# Minibinder design against a CMP/dCMP-type deaminase domain-containing protein

The target is a eukaryotic CMP/dCMP-type deaminase domain-containing protein.

Target sequence: MKIMTQQKDQYFMKEAIKEAEKCIPIKTAFCVGAIIVKNGKIESRGFSRELPNNTHAEECALMKLSDIKTAIGAEIYTTMEPCSIRLSGKLPCVDRIIHSGIKRVILGVREPNTFVQCTGISTLKKHGIEVKIIQEMEKECLSIACKNHTEENLYIKKKY

Starting binder sequence: SELKEVLEVADDNGFDRFIDVNDPKNVKLLFEWYEEFKKAKSEKEKSELADKLLEKLIEHAKQ

In silico complex, binder last:
Amino acid sequence: MKIMTQQKDQYFMKEAIKEAEKCIPIKTAFCVGAIIVKNGKIESRGFSRELPNNTHAEECALMKLSDIKTAIGAEIYTTMEPCSIRLSGKLPCVDRIIHSGIKRVILGVREPNTFVQCTGISTLKKHGIEVKIIQEMEKECLSIACKNHTEENLYIKKKY
Amino acid sequence: SELKEVLEVADDNGFDRFIDVNDPKNVKLLFEWYEEFKKAKSEKEKSELADKLLEKLIEHAKQ
Repeated sequence: MKIMTQQKDQYFMKEAIKEAEKCIPIKTAFCVGAIIVKNGKIESRGFSRELPNNTHAEECALMKLSDIKTAIGAEIYTTMEPCSIRLSGKLPCVDRIIHSGIKRVILGVREPNTFVQCTGISTLKKHGIEVKIIQEMEKECLSIACKNHTEENLYIKKKY
Repeated sequence: SELKEVLEVADDNGFDRFIDVNDPKNVKLLFEWYEEFKKAKSEKEKSELADKLLEKLIEHAKQ
């Protein structure tokens, strides 16, 4: 049972990674991919900035569902921890996931330390959503997320 | 508020995570960027302004 679930989760995380690889990288934001899965089928896909106005991958995947009710009881695979705060005050992906009825979130890597502290995992768990991190894929997800980021970007992160 | 408006526009243009808004110098840089952003006519101009803002944020952070 657990071995088959781990194989399923790795398979779908690889599909989310393929979405993340579609991103046009920018130095100011991460490259993330997400898929929504229900009953073993991929219902939608999304990647960072796929849609206008700096949309996040999870938002894109949710918006592209043909029926939003499909999200009820579904799983989302995302290459990076969903954001819990946006500096702009836009609705963060954690809240979008909570309101959608998704029951399980599988992620590749935690959001790296920045000036904005992400509490996505803890917030999801507080709302009764199962959260799993695929530790075997953390380095790959991080490398893709930070594509075209420089050592100077890291200096900003460390300084603050 | 005016800061909220500037942050919404910055977010729309790819600035999610790398701006410490508790630093008054960064807030000043954001407002200066926004004044030039409002004058921009092309995506190329907007891209150049974003690169300049990032460079200034990095330069300040090194101090």

All structures and binding effects described here are computed predictions, not measurements.

## Step 1: Positions 8 and 11

With Glu8Leu and Asp11Ala in its first helix, the binder scores below the starting design. Asp11 forms salt bridges with target Arg86 and Lys90 and hydrogen bonds with target Asn54 and Ser88, whereas alanine keeps only a backbone bond to Asn54. Leu8 packs more closely against target Ser88, and binder Asp16 gains contacts, but these probably cannot make up for the missing carboxylate.

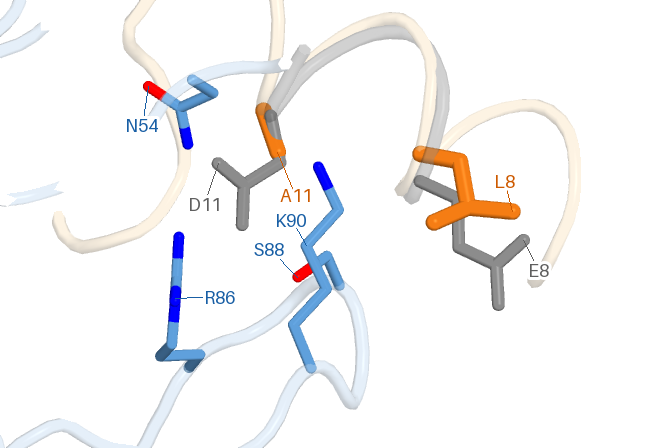
Asp11Ala and Glu8Leu beside target Asn54, Arg86, Ser88 and Lys90, with old side chains gray, new ones orange and target residues blue. The close-ups each come from a single predicted structure, whose polar contacts are dashed; some don't hold up in repeat predictions, and the text doesn't count them.

## Step 2: Positions 17 and 41

The calculation favors Arg17Tyr with Lys41Ser, and the pair becomes the running best. In the binder's interface loop, Arg17 packs against target Phe30 and Glu111, forming a salt bridge with the latter. Tyrosine instead lies against target Thr28, Ile156 and Lys157 and hydrogen-bonds to the Asn153 backbone. Position 41 makes no lasting target contact, so the new ring is the likelier cause, although binder Phe18 and Asp20 lose some packing.

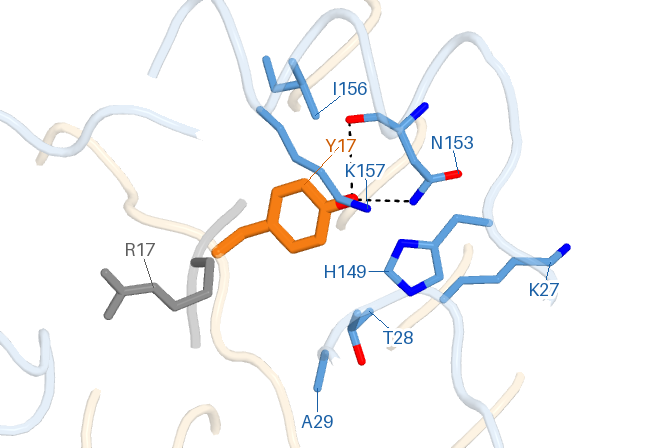
Arg17Tyr among target Thr28, Asn153, Ile156 and Lys157.

## Step 3: Positions 12, 17 and 57

Asp12Phe, Tyr17Asn and Leu57Phe together score level with the running best and are not kept. Phe12 still touches target Asn53 but cannot form the salt bridge to Lys90. Asn17 trades the ring's contacts for hydrogen bonds to the backbone of target Ile85 and Leu87, while Phe57, in the third helix, makes no steady contact. Gains and losses may cancel.

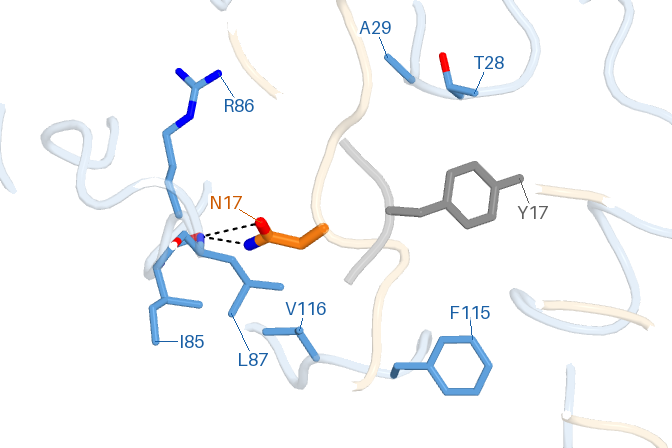
Tyr17Asn near target Thr28, Ile85, Leu87 and Val116.

## Step 4: Position 18

Phe18Asp makes no appreciable difference to the calculation and is not adopted. The loop phenylalanine packs against target Leu87, Phe115 and Tyr160, which aspartate only grazes. Binder Asp20 picks up contact with Phe115, perhaps compensating, but the ring appears dispensable here.

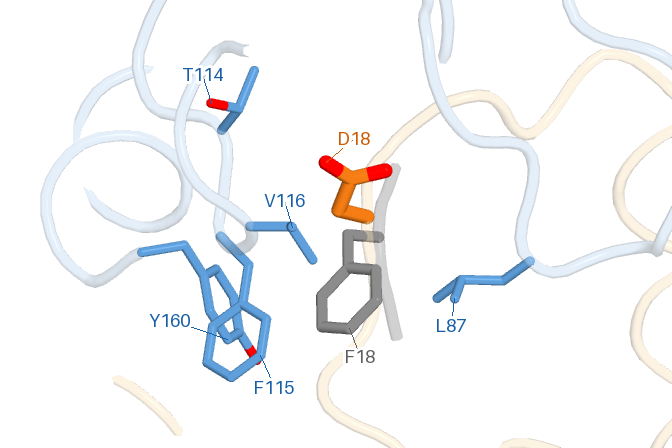
Phe18Asp beside target Leu87, Phe115 and Tyr160.

## Step 5: Positions 7, 8 and 11

Leu7Asn, Glu8His and Asp11Gln score far below the running best. The binder can no longer be placed reliably, so its new contacts are unknown. Asparagine removes a hydrophobic partner for target Leu87, histidine changes a contact with Ser88, and glutamine lacks the charge to pair with Arg86 and Lys90. The charge loss is a plausible cause, as in step 1.

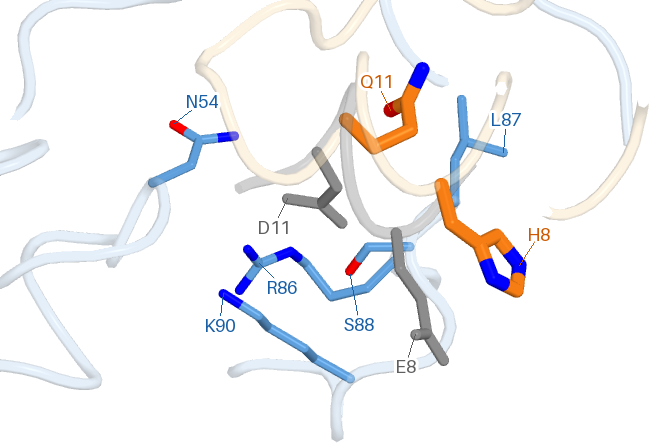
Asp11Gln and Glu8His near target Asn54, Arg86, Ser88 and Lys90.

## Step 6: Positions 11, 18 and 58

The combination of Asp11Glu, Phe18Tyr and Ile58His is disfavored by the calculation. Glu11 keeps the salt bridge to target Arg86 but loses the one to Lys90, suggesting that length matters as well as charge. Tyr18 retains packing only with target Leu87. In the third helix, His58 still touches target Ile156 but exchanges Glu152 for Tyr155. Any of these could contribute.

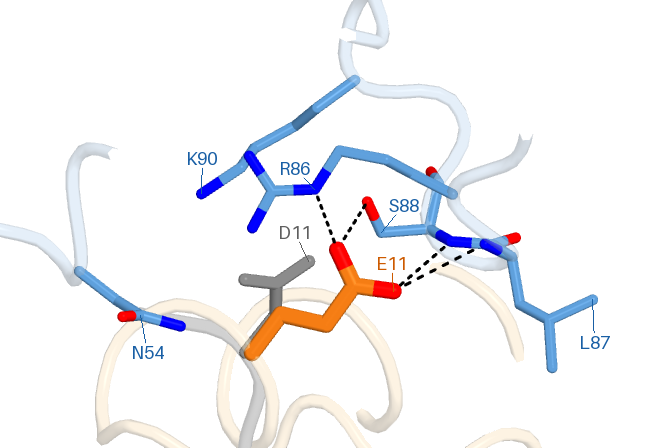
Asp11Glu among target Asn54, Arg86, Ser88 and Lys90.

## Step 7: Position 62

Lys62Leu leaves the prediction essentially unchanged, and lysine stays. At the end of the binder's third helix, leucine preserves packing against target Tyr155 and gives up a salt bridge to Glu152. That ion pair seems to add little, as is common where water can reach the charges.

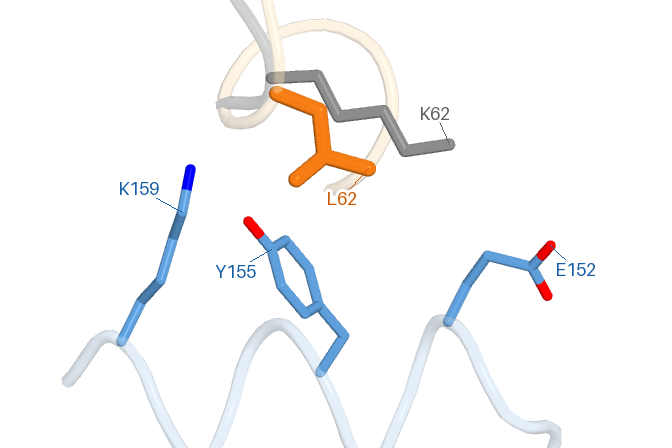
Lys62Leu beside target Glu152, Tyr155 and Lys159.

## Step 8: Positions 11, 19 and 57

Asp11Pro, Ile19Val and Leu57Ala are strongly disfavored, and no dependable complex emerges. Proline removes the carboxylate facing target Arg86 and Lys90 and may distort the first helix. Valine shortens a loop side chain resting on target Leu87. Leu57 only brushes target Ile156, though trimming it could affect the binder's own fold.

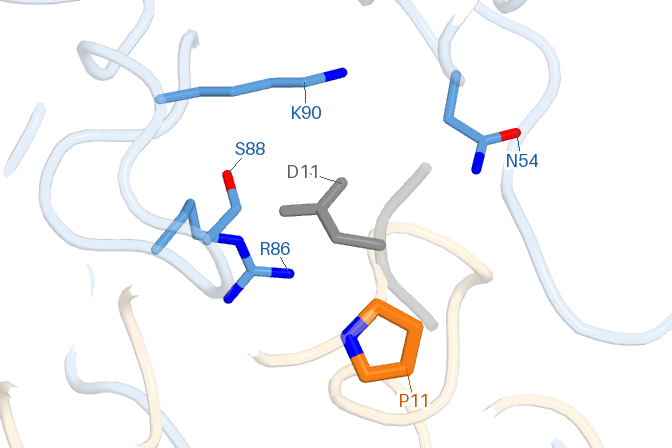
Asp11Pro near target Asn54, Arg86, Ser88 and Lys90.

## Step 9: Positions 7, 15 and 16

A variant carrying Leu7Phe, Phe15Leu and Asp16Glu scores well below the running best, with its placement unresolved. Binder Leu7 and Phe15 pack against target Leu87 and Thr28, respectively. Loop residue Asp16 hydrogen-bonds to target Asn54 and His56, pairs with Arg86 and makes a backbone bond with Thr28. An extra methylene could upset that geometry, but the substitutions cannot be separated.

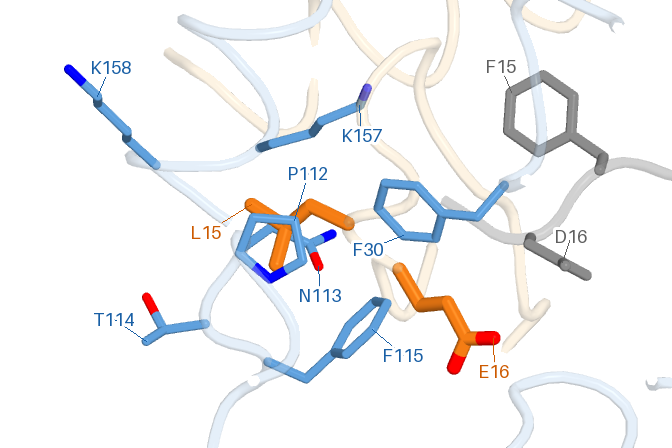
Asp16Glu and Phe15Leu, laid onto the earlier design's pose, with target Phe30, Thr114, Phe115 and Lys157.

## Step 10: Positions 4, 15 and 18

Lys4Thr, Phe15Ser and Phe18Trp are heavily disfavored, leaving the binding mode uncertain. Lys4, in the first helix, scarcely reaches target Ser88. Serine removes the ring that lies against target Thr28, and tryptophan adds bulk near target Leu87 and Phe115. Either loop change could be responsible.

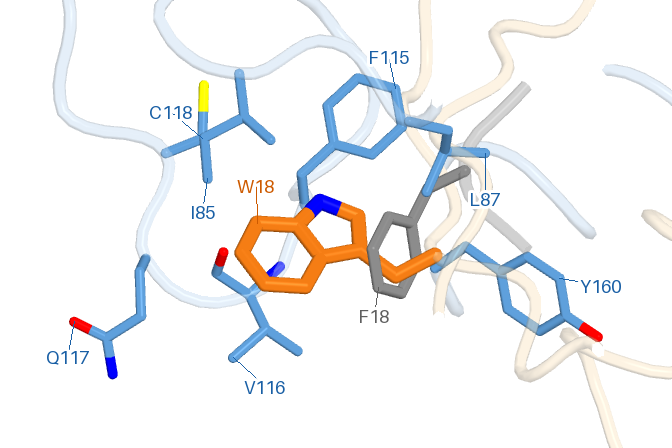
Phe18Trp, laid onto the earlier design's pose, near target Leu87, Phe115 and Tyr160.

## Step 11: Positions 7, 18 and 54

Together, Leu7Met, Phe18His and Leu54Ala score below the running best. Met7 maintains packing with target Leu87, while His18 just grazes Phe115. In the third helix, Ala54 loses most of leucine's contact with target Lys27 and Thr28. Binder Asp11 also loses its salt bridge to target Lys90. Since Phe18Asp was tolerated, these last two losses are the more plausible explanations.

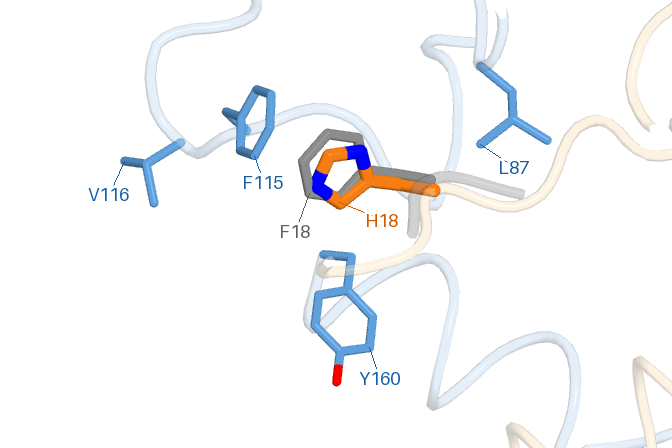
Phe18His beside target Leu87, Phe115 and Tyr160.

## Step 12: Position 8

Glu8Lys scores above the running best and is carried forward. Glutamate packs against target Ser88, whereas lysine hardly touches it, so the contacts do not explain the gain. An effect on the binder's own helix or surface charge is possible.

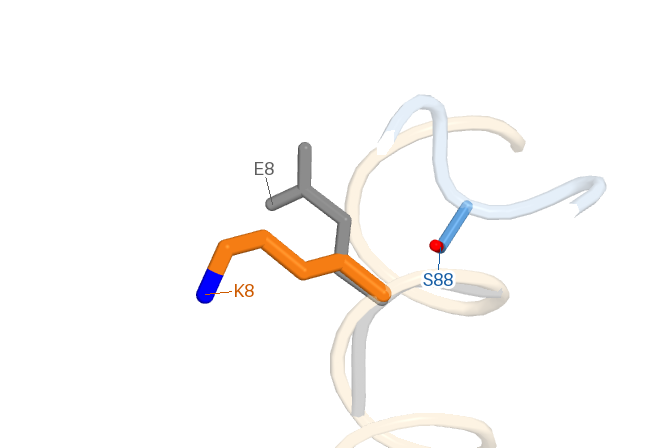
Glu8Lys beside target Ser88.

## Step 13: Positions 16 and 54

The calculation strongly disfavors Asp16Thr with Leu54Glu and cannot settle on a pose. Threonine replaces the carboxylate that hydrogen-bonds to target Asn54 and His56 with a neutral, branched side chain. Glutamate puts a charge where leucine packs against target Lys27 and Thr28. Both changes plausibly hurt, and neither is isolated.

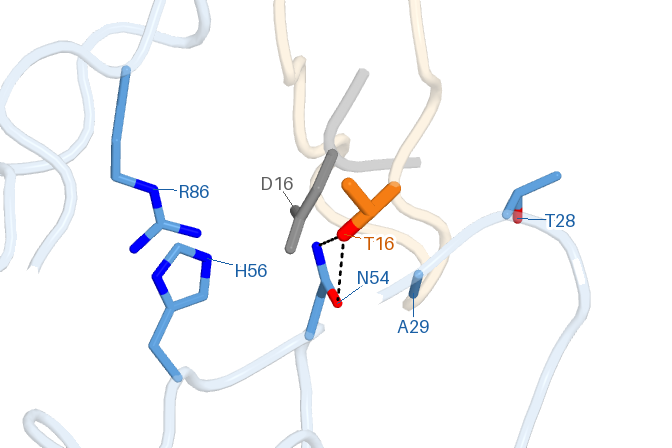
Asp16Thr among target Thr28, Asn54, His56 and Arg86.

## Step 14: Positions 4, 14 and 15

Lys4Thr, Gly14Asn and Phe15Trp score about the same as the running best, which stands. Position 4 stays clear of the target. In the loop, Asn14 keeps glycine's backbone bond to target Thr28 and adds packing with Ile26 and Arg49, while Trp15 still rests on Thr28. Binder Asp16 and Tyr17 also reach target Phe30, yet the added contacts bring no net predicted benefit.

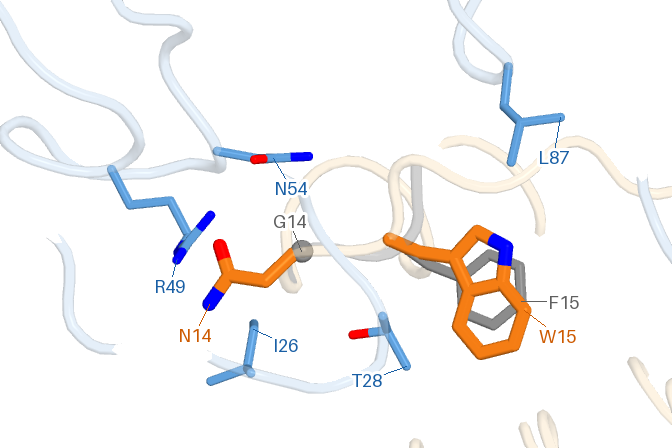
Gly14Asn and Phe15Trp near target Ile26, Thr28 and Arg49.

## Step 15: Position 58

On its own, Ile58Asn is disfavored. Isoleucine packs against Ile156 on a target helix. Asparagine keeps that contact, adds Glu152 and hydrogen-bonds to the backbone of both. Those bonds may not repay the cost of taking an amide out of water. A preference for a nonpolar side chain would also fit His58 in step 6.

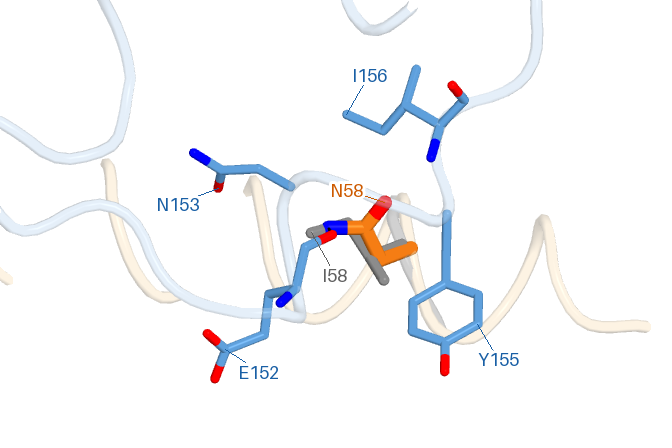
Ile58Asn against target Glu152, Asn153, Tyr155 and Ile156.

## Step 16: Positions 14, 16 and 20

With Gly14Leu, Asp16Ile and Asp20Met, the design scores far below the running best and has no trustworthy placement. Isoleucine cannot make aspartate's side-chain hydrogen bonds to target Asn54 and His56, and leucine may strain the loop where glycine bonds to Thr28. Binder Asp20 has no steady target contact to lose. Replacing Asp16 is the feature shared with steps 9 and 13.

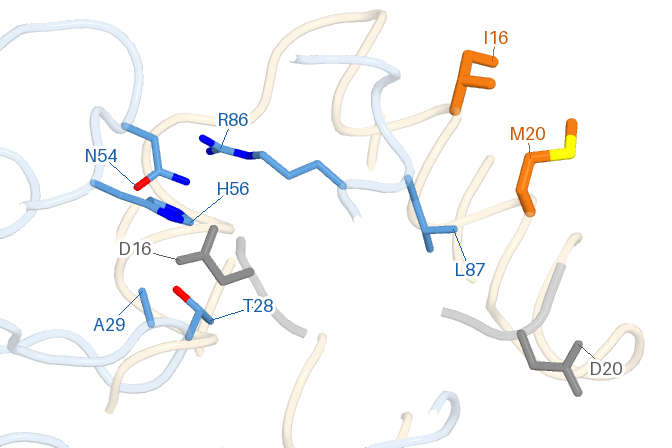
Asp16Ile and Asp20Met, laid onto the earlier design's pose, with target Thr28, Asn54, His56 and Arg86.

## Step 17: Position 14

Gly14Tyr scores below the running best. Tyrosine preserves the backbone bond to target Thr28 and packs against Ile26, Arg49 and Asn54. Binder Tyr17 gains target Phe30 and His149, while binder Asp12 loses target Asn53. Because asparagine was tolerated in step 14, the ring's bulk may be the problem, though the contacts do not establish this.

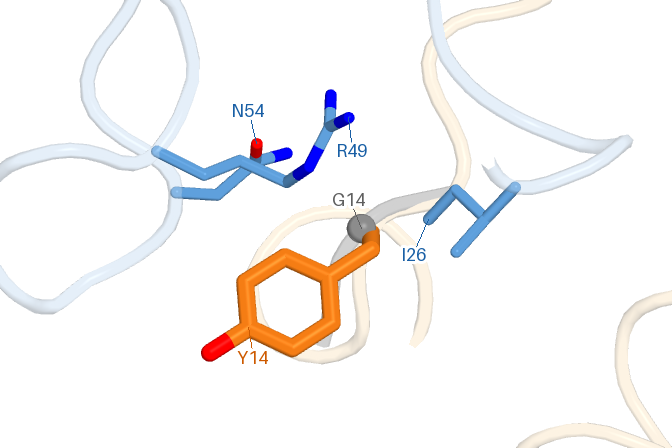
Gly14Tyr beside target Ile26, Arg49 and Asn54.

## Step 18: Positions 35, 47 and 52

Glu35Lys, Ser47Arg and Lys52Ser are favored by the calculation, and all are kept. Positions 35 and 52, in the second and third helices, have no steady target contact before or after. Arg47 reaches from the third helix where serine did not, packing against target Ile26 and hydrogen-bonding to Thr28. Binder Phe18 also gains target Ile85. Arginine is the most direct explanation, but it is not tested alone.

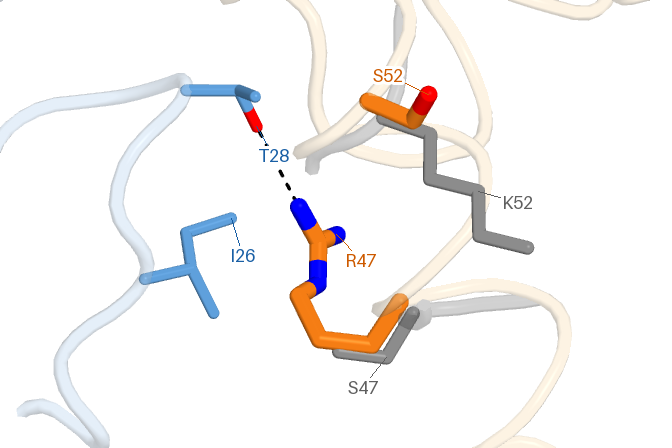
Ser47Arg and Lys52Ser, with target Ile26 and Thr28.

## The final design

The overall best comes from step 18 and carries Glu8Lys, Arg17Tyr, Glu35Lys, Lys41Ser, Ser47Arg and Lys52Ser. It scores far above the starting design, and its interface is predicted with confidence.

Final binder sequence: SELKEVLKVADDNGFDYFIDVNDPKNVKLLFEWYKEFKKASSEKEKRELADSLLEKLIEHAKQ

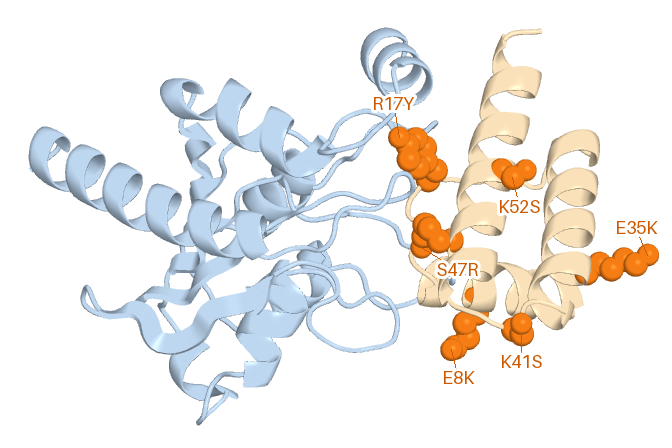
The final complex, with the target pale blue, the binder pale orange and side chains that differ from the start as orange spheres.

## What the predictions favor

The predictions favor aspartates at binder positions 11 and 16. Asp11 engages target Asn54, Arg86, Ser88 and Lys90, while Asp16 hydrogen-bonds to target Asn54 and His56. Every variant replacing either scores lower, even with glutamate, although all carry other substitutions too.

Around this polar center, the calculation favors a nonpolar residue at binder position 58, facing target Ile156. It also appears to prefer an aromatic ring at 15 and leucine at 54, both against target Thr28, though neither is tested alone. Binder Leu7 and Ile19 cover target Leu87 and are reasonable to retain.

Tyr17 and Arg47 each arrive in a favored combination. In the final model, Tyr17 packs against target Thr28, Thr114 and Phe115, and Arg47 reaches Ile26 and Thr28. Lysine is preferred to glutamate at binder position 8 for reasons that remain unclear, while positions 18 and 62 each tolerate a very different side chain.

The predictions argue against changing the charge or length of the two aspartates, placing a bulky ring at binder position 14, or making position 58 polar. Extra contacts alone do not ensure better predicted binding.